Engineer: The target is plastocyanin from Halobacteria, a member of a family of copper-binding electron carriers.

Its sequence is: MLKSTGAAVAATMLAGCSSGGDGDDGGDSESEETTAGDDGGDDSGSSGENTVAVSPDGDLNFKPEELTVSVGDTVTWDFQAPSHNVSAWPDMQDKISIPDGAEGFGTMEKGGEAFATVDEGTTFEHTFETAGEYTYVCTPHAASGMVGTIVVEE

The starting design, a 70-residue minibinder, is: QKYKERVLRFFVKIAYKIDPKFGKQYEDMMEDFYEYLEKNKPSEKEEKKLLKKQIKIYKNDIRIFLKKNQ

Structure prediction before any mutation:
Amino acid sequence: MLKSTGAAVAATMLAGCSSGGDGDDGGDSESEETTAGDDGGDDSGSSGENTVAVSPDGDLNFKPEELTVSVGDTVTWDFQAPSHNVSAWPDMQDKISIPDGAEGFGTMEKGGEAFATVDEGTTFEHTFETAGEYTYVCTPHAASGMVGTIVVEE
Amino acid sequence: QKYKERVLRFFVKIAYKIDPKFGKQYEDMMEDFYEYLEKNKPSEKEEKKLLKKQIKIYKNDIRIFLKKNQ
């Protein structure tokens, strides 16, 4: 049978208005982007188009690994496991790259503790003002391939 | 430094015993951490703080991996 009873714990949060609607897509498959789902009423940023899940299955990854947005859009990172961070500070790790003139960003301050992590359940947001391709990492896991990309279009 | 290599390598060895691919990932992460220390040359106080964070991260990652696979 199906053993998809993993992370159901979040359902205890509250308020029961979404108690039944979880069936729309358990997976974050890329073909789902056409469904423009308007799931209204959820927590901020946890299910929008501009949300990146951090380690959603306990793996060392960002999902989606690449996200395309427009200048002025805000992206939300939803941390679903402990011991992760986000850094797009170019000096913090060799794999990090941002467009010329763009602001860096991260769960830590510029020049801050590269290996500081955030707790599970944390959200982090950044609004992109400069077009281009941003490559960011989870600093402690960058060498294992935990790298993501935001493509910001005019 | 040798003492930080001993401590983190202990966890890398544990990761290898759990799964060779998992072990290789953590060996790469350990080497990346050493390179970070070489480039940034933090004070000894800061280096100890960074090492403690690495240990906590490795321990949490191992716990999560074991929970997922058992």
């Amino acid at each position: 049978m199906l053993k998809s009873t993993g992370a159901a714990v979040a359902a205890t949060m509250l308020a029961g208005c979404s108690s039944g609607g979880d069936g729309d897509d358990g997976g974050d498959s890329e073909s789902e982007e056409t469904t423009a789902g308007d799931d209204g009423g959820d927590d901020s940023g946890s299910s929008g188009e501009n949300t990146v899940a951090v380690s959603p299955d306990g793996d060392l990854n960002f999902k989606p690994e690449e996200l395309t947005v427009s200048v002025g859009d805000t992206v939300t990172w939803d941390f679903q496991a402990p011991s992760h961070n986000v850094s797009a500070w170019p000096d913090m790790q060799d794999k990090i790259s941002i467009p010329d003139g763009a602001e860096g960003f991260g769960t830590m301050e510029k020049g801050g503790e590269a290996f500081a992590t955030v707790d599970e359940g944390t959200t982090f947001e950044h609004t992109f003002e400069t077009a281009g391709e941003y490559t960011y990492v989870c600093t402690p896991h960058a060498a294992s391939g935990m790298v993501g990309t935001i493509v910001v279009e005019e | 430094q040798k003492y930080k290599e001993r401590v983190l390598r202990f966890f890398v060895k544990i990761a290898y015993k759990i799964d060779p691919k998992f072990g290789k990932q953590y060996e790469d992460m350990m080497e990346d951490f050493y390179e970070y220390l070489e480039k940034n040359k933090p004070s000894e106080k800061e280096e100890k703080k960074l090492l403690k964070k690495q240990i906590k991260i490795y321990k949490n990652d191992i716990r999560i991996f074991l929970k997922k696979n058992q």

Where does it sit?

Analyst: Its second and third helices lie across target loops bearing D57 to L60, P82 and S83, D94, E113 to T117, and P140 and H141, plus the helical A143 and S144. The structures and outcomes here are all computed predictions, not measurements.

Engineer: Each trial builds on the best design so far, the reference. What do the binder changes D28N and K39R do?

Analyst: Predicted binding is unchanged, so neither is kept. In helix 2, N28 rests against the target's A143 as aspartate does, while R39 loses the lysine's salt bridge to the target's D94. That bridge seems dispensable.

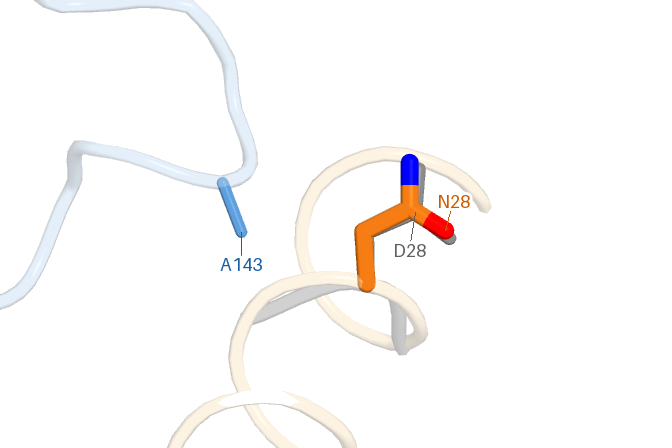
D28N beside the target's A143, with the old side chain gray, the new one orange and target residues blue. Dashes in these pictures mark polar contacts in a single prediction; the discussion ignores those that don't recur across predictions.

Engineer: What about Q25K and D28L?

Analyst: This design is predicted to bind better and becomes the reference. Both helix 2 positions keep their target partners, S144 for 25 and A143 for 28. Leucine plausibly suits alanine's methyl group better than a carboxylate does, though the pair doesn't isolate that effect.

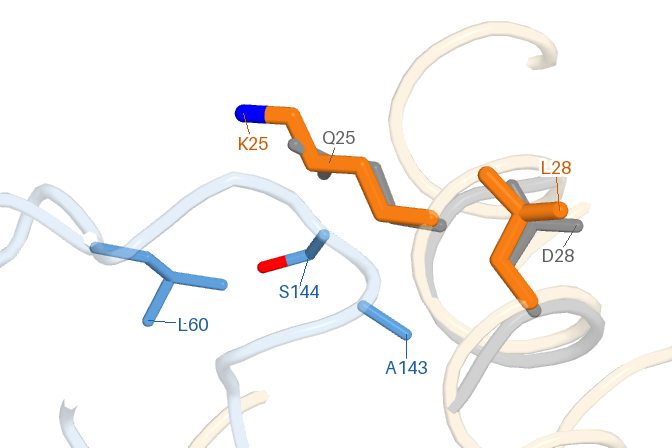
Q25K and D28L with the target's L60, A143 and S144.

Engineer: And Y58L with I64T, in helix 3?

Analyst: Predicted affinity decreases sharply, and both are dropped. The binder shifts, and T64 still meets the target's G58 but loses P82. A small polar side chain may cover proline poorly. Position 58 has no lasting target contact either way, but losing its tyrosine could disturb the binder's fold.

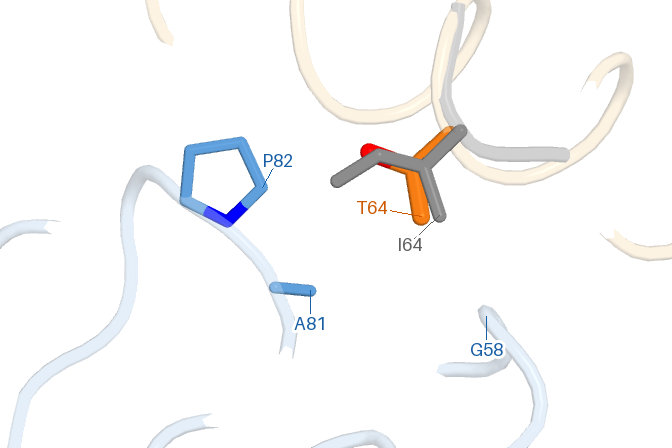
I64T with the target's G58, A81 and P82, the old binder overlaid on the new pose.

Engineer: How do Y26L and K52R fare?

Analyst: The variant ranks higher and is the new reference. Y26 only grazes the target's L60 and H141, and neither L26 nor R52 holds a target contact. Elsewhere, K25 gains a backbone hydrogen bond with the target's S144, and binder N60 meets the target's P82. The benefit may be indirect, from altered seating of the helices.

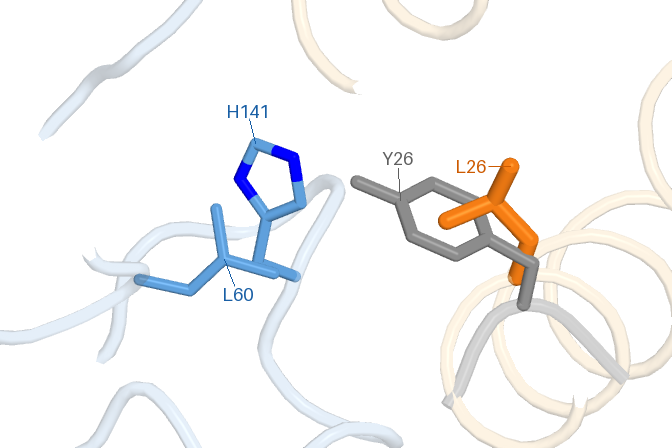
Y26L near the target's L60 and H141.

Engineer: Next, L28R and M29Y?

Analyst: Predicted binding is greatly reduced, so the reference stands. L28 and M29 lie against the target's A143 and H141, whereas the variant has no reliable placement at all. A charge beside alanine or a bulky ring beside histidine could be responsible.

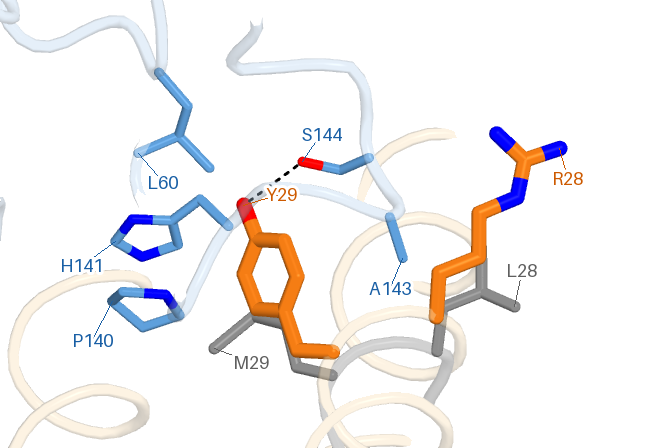
M29Y and L28R with the target's L60, P140, H141, A143 and S144.

Engineer: What happens with K25Q and K53M?

Analyst: They are predicted to be neutral and aren't kept. Q25 retains the lysine's contacts with the target's S144. In helix 3, M53 trades a salt bridge with the target's E113 for nonpolar contact with F115. Restoring glutamine at no apparent cost suggests that D28L drives the earlier gain.

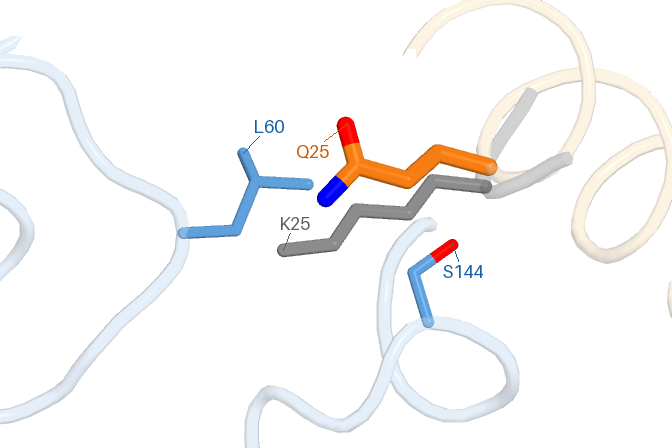
K25Q with the target's L60 and S144.

Engineer: And K13R with E44K?

Analyst: Predicted affinity holds level, and the reference stays. These positions, in helices 1 and 3, don't engage the target before or after, so even a charge reversal seems to matter little.

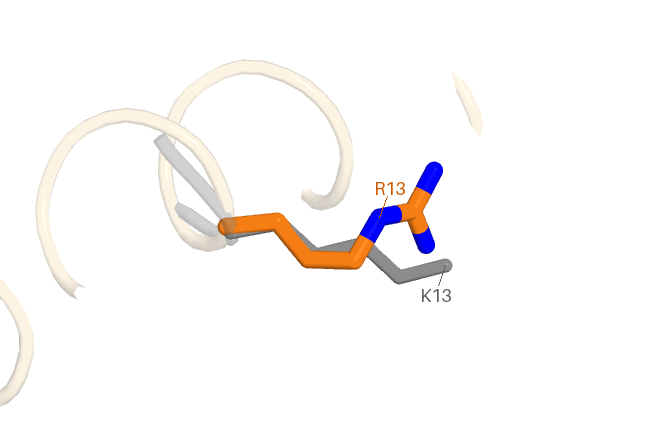
K13R, with no target residue close enough to draw.

Engineer: What about D32T, I57V and R63F?

Analyst: That design ranks far lower and is discarded. D32 sits against the target's A143, while T32 merely skims it, Q93 and T139. The shorter V57 keeps the target's S83 but loses P140, and F63 gives up arginine's faint touch on P82. This trial alone can't apportion the loss.

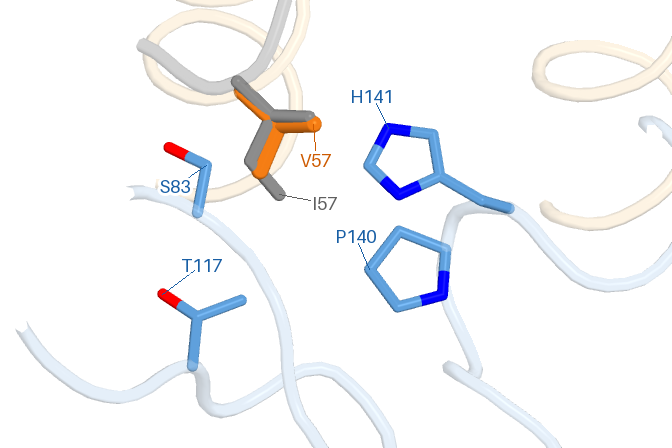
I57V with the target's S83, T117, P140 and H141.

Engineer: What do K4F, M29A and L66K do?

Analyst: Predicted binding is improved, making this the reference. A29 gives up methionine's contact with the target's H141 and only brushes P140, A143 and S144. Positions 4 and 66 stay off the target. Binder F22 and K25 now reach the target's L60, and K25 pairs with D59, while binder K53 and K68 lose their salt bridges. A smaller residue 29 may let helix 2 settle closer, but the other changes could contribute.

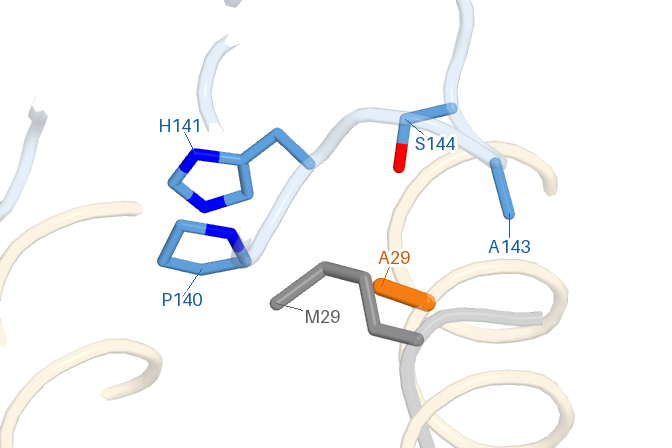
M29A with the target's P140, H141, A143 and S144.

Engineer: How about L28M and I57V?

Analyst: The ranking is about the same, and neither is adopted. M28 covers the target's A143 as leucine does. V57 holds the target's S83 but loses T117 and P140. Valine thus looks tolerable, which points toward D32T or R63F in the earlier loss.

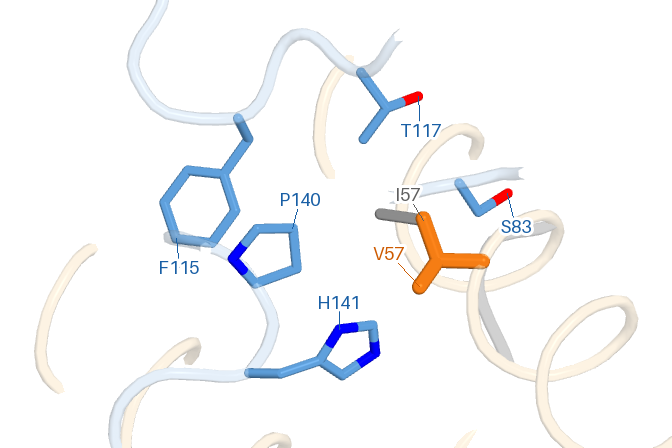
I57V with the target's S83, F115, T117, P140 and H141.

Engineer: And F22I with L26A?

Analyst: The pair is predicted to be strongly deleterious and is dropped. I22 loses the phenylalanine's contact with the target's L60, and A26 loses leucine's light touch on L60 and S144. K25 also leaves the target's D59 and L60. Shrinking both side chains probably dismantles a hydrophobic cluster around that leucine.

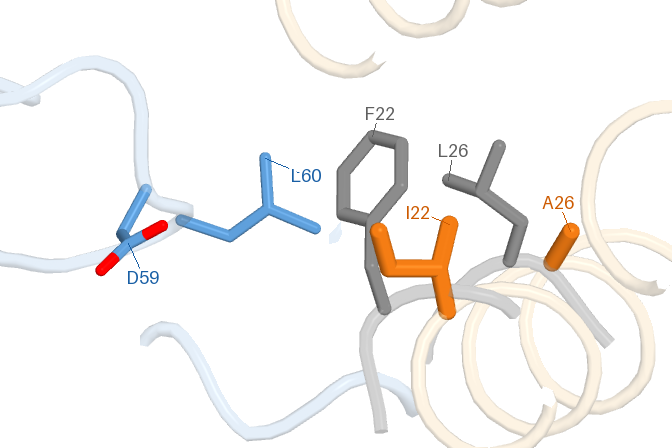
F22I and L26A with the target's D59 and L60.

Engineer: What comes of L28V and K53H?

Analyst: Predicted binding is unchanged, so the reference remains. V28 still meets the target's A143. Where K53 leans on the target's F115, H53 hydrogen-bonds to that residue's backbone and to T117, apparently an even trade.

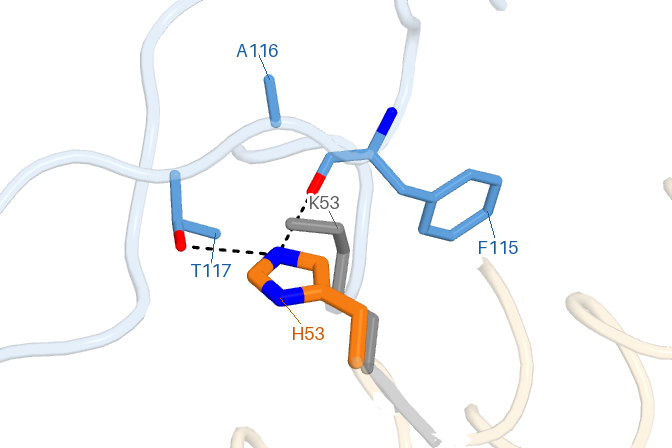
K53H with the target's F115, A116 and T117.

Engineer: Then F22D, Q54K and D61T?

Analyst: This variant is predicted to bind worse and isn't kept. D22 replaces the contact with the target's L60 by a negative charge near its D59, which likely repels. K54 exchanges a glancing contact with the target's F115 for a hydrogen bond to P140's backbone. T61 still hydrogen-bonds to the target's H141 but no longer nestles against it, another possible cost.

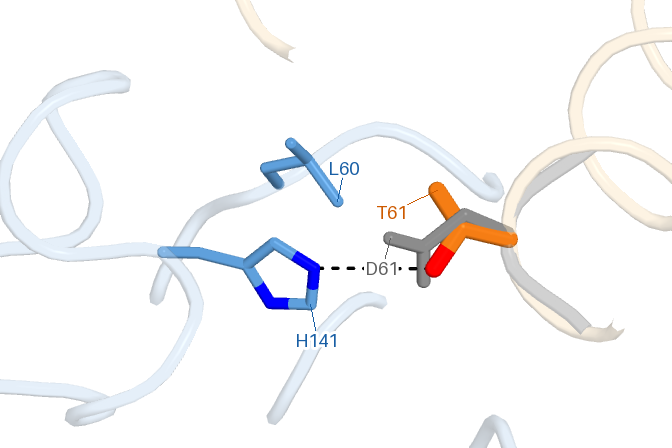
D61T with the target's L60 and H141, the old binder overlaid on the new pose.

Engineer: What about A29L and I57N?

Analyst: Predicted affinity decreases greatly, and both are rejected. The variant's position on the target is too uncertain to give contacts. In the reference, I57 lies against the target's S83, T117 and P140, where an amide may be costly to bury. Branched L29 might also crowd the space around alanine, although the earlier methionine fits.

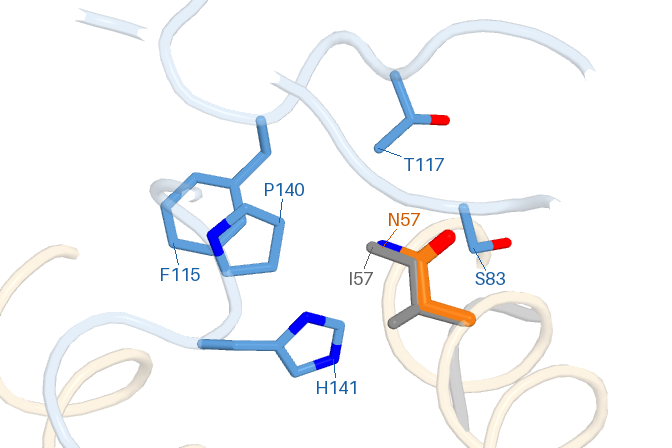
I57N with the target's S83, F115, T117, P140 and H141, the variant overlaid on the earlier design's pose.

Engineer: And K53N with K68E?

Analyst: Their predicted effect is neutral, leaving the reference in place. N53 swaps the lysine's nonpolar contact with the target's F115 for a hydrogen bond to its backbone. Near the end of helix 3, E68 lies along the target's D57 and G58 just as lysine does, so charge seems unimportant there.

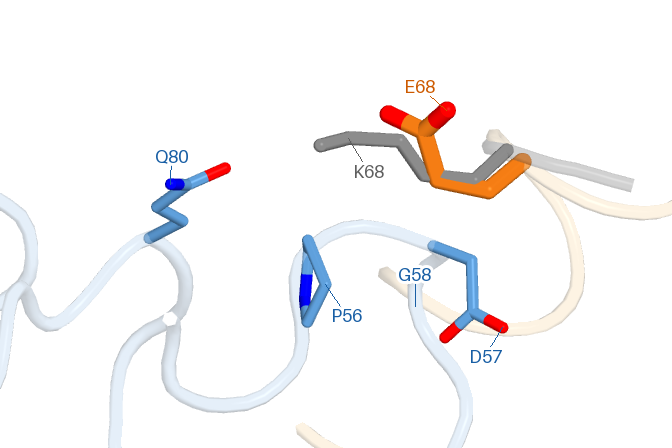
K68E with the target's P56, D57, G58 and Q80.

Engineer: How do Y36V and I57Q fare?

Analyst: The design ranks much lower and is set aside. V36 keeps the target's F115 but loses the tyrosine's contact with A114. Q57 still meets the target's P140 and hydrogen-bonds to the backbone of S83, but loses T117. A polar residue 57 again accompanies a large drop, though again with another change.

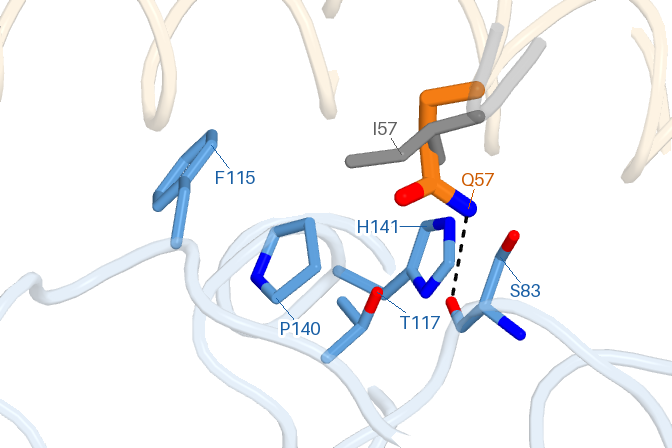
I57Q with the target's S83, F115, T117, P140 and H141.

Engineer: What do A29V and K68L do?

Analyst: Predicted binding stays about the same, so neither is retained. V29 reaches the target's H141, which alanine doesn't, while K25 loses its hydrogen bond with the target's S144, perhaps offsetting that. L68 keeps the lysine's contacts with the target's D57 and G58.

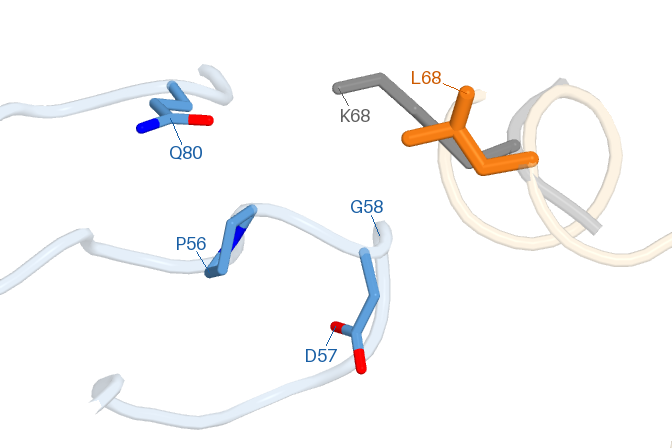
K68L with the target's P56, D57, G58 and Q80.

Engineer: And Y36K, K56S and I64V?

Analyst: They rank level with the reference and aren't adopted. K36 leaves the target's A114 and F115 and only grazes Q93. Position 56 skims the target's S83 either way, and V64 loses G58 but keeps P82. Since the tyrosine seems expendable, I57Q is the likelier cause of the drop with Y36V. And since threonine at 64 loses P82, that contact may matter more than G58.

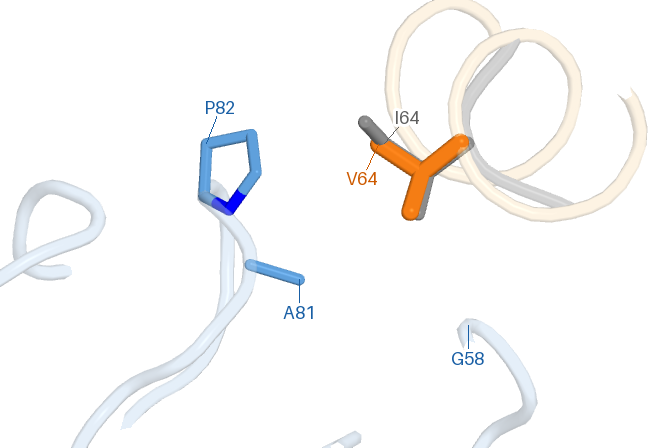
I64V with the target's G58, A81 and P82.

Engineer: Which design is best overall?

Analyst: The one carrying K4F, Q25K, Y26L, D28L, M29A, K52R and L66K. It is predicted to bind far better than the start, with a confidently modelled interface.

Its sequence is: QKYFERVLRFFVKIAYKIDPKFGKKLELAMEDFYEYLEKNKPSEKEEKKLLRKQIKIYKNDIRIFKKKNQ

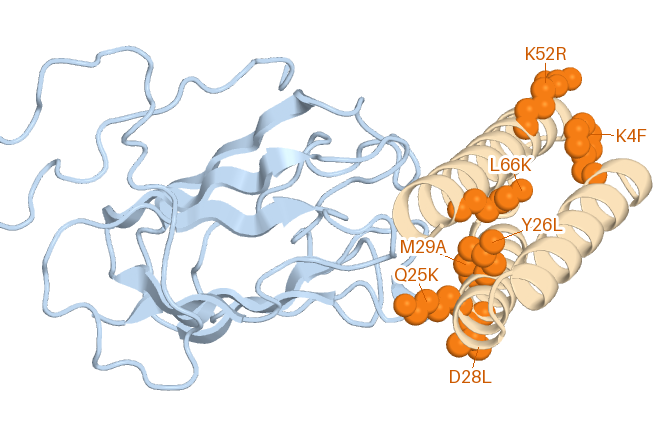
The whole final complex, with the target pale blue, the binder pale orange and side chains that differ from the start as orange spheres.

Engineer: So what does this target want from a binder?

Analyst: The predictions favor nonpolar side chains at a few positions, though this is inferred from grouped changes. In helix 2, that means phenylalanine at 22 against the target's L60, with leucine nearby at 26, leucine, methionine or valine at 28 over A143, and alanine or valine at 29. In helix 3, it means isoleucine or valine at 57 by the target's S83 and at 64 against P82.

The best design also keeps D32 against the target's A143, D61 hydrogen-bonded to H141, and the untested F33 against F115. Binder positions 36, 53 and 68 accept varied chemistry, and the salt bridges to the target's D94 and E113 appear optional. The predictions argue against polar residues at 57 or 64, an acid at 22, shrinking 22 and 26 together, and arginine at 28 combined with a bulky ring at 29.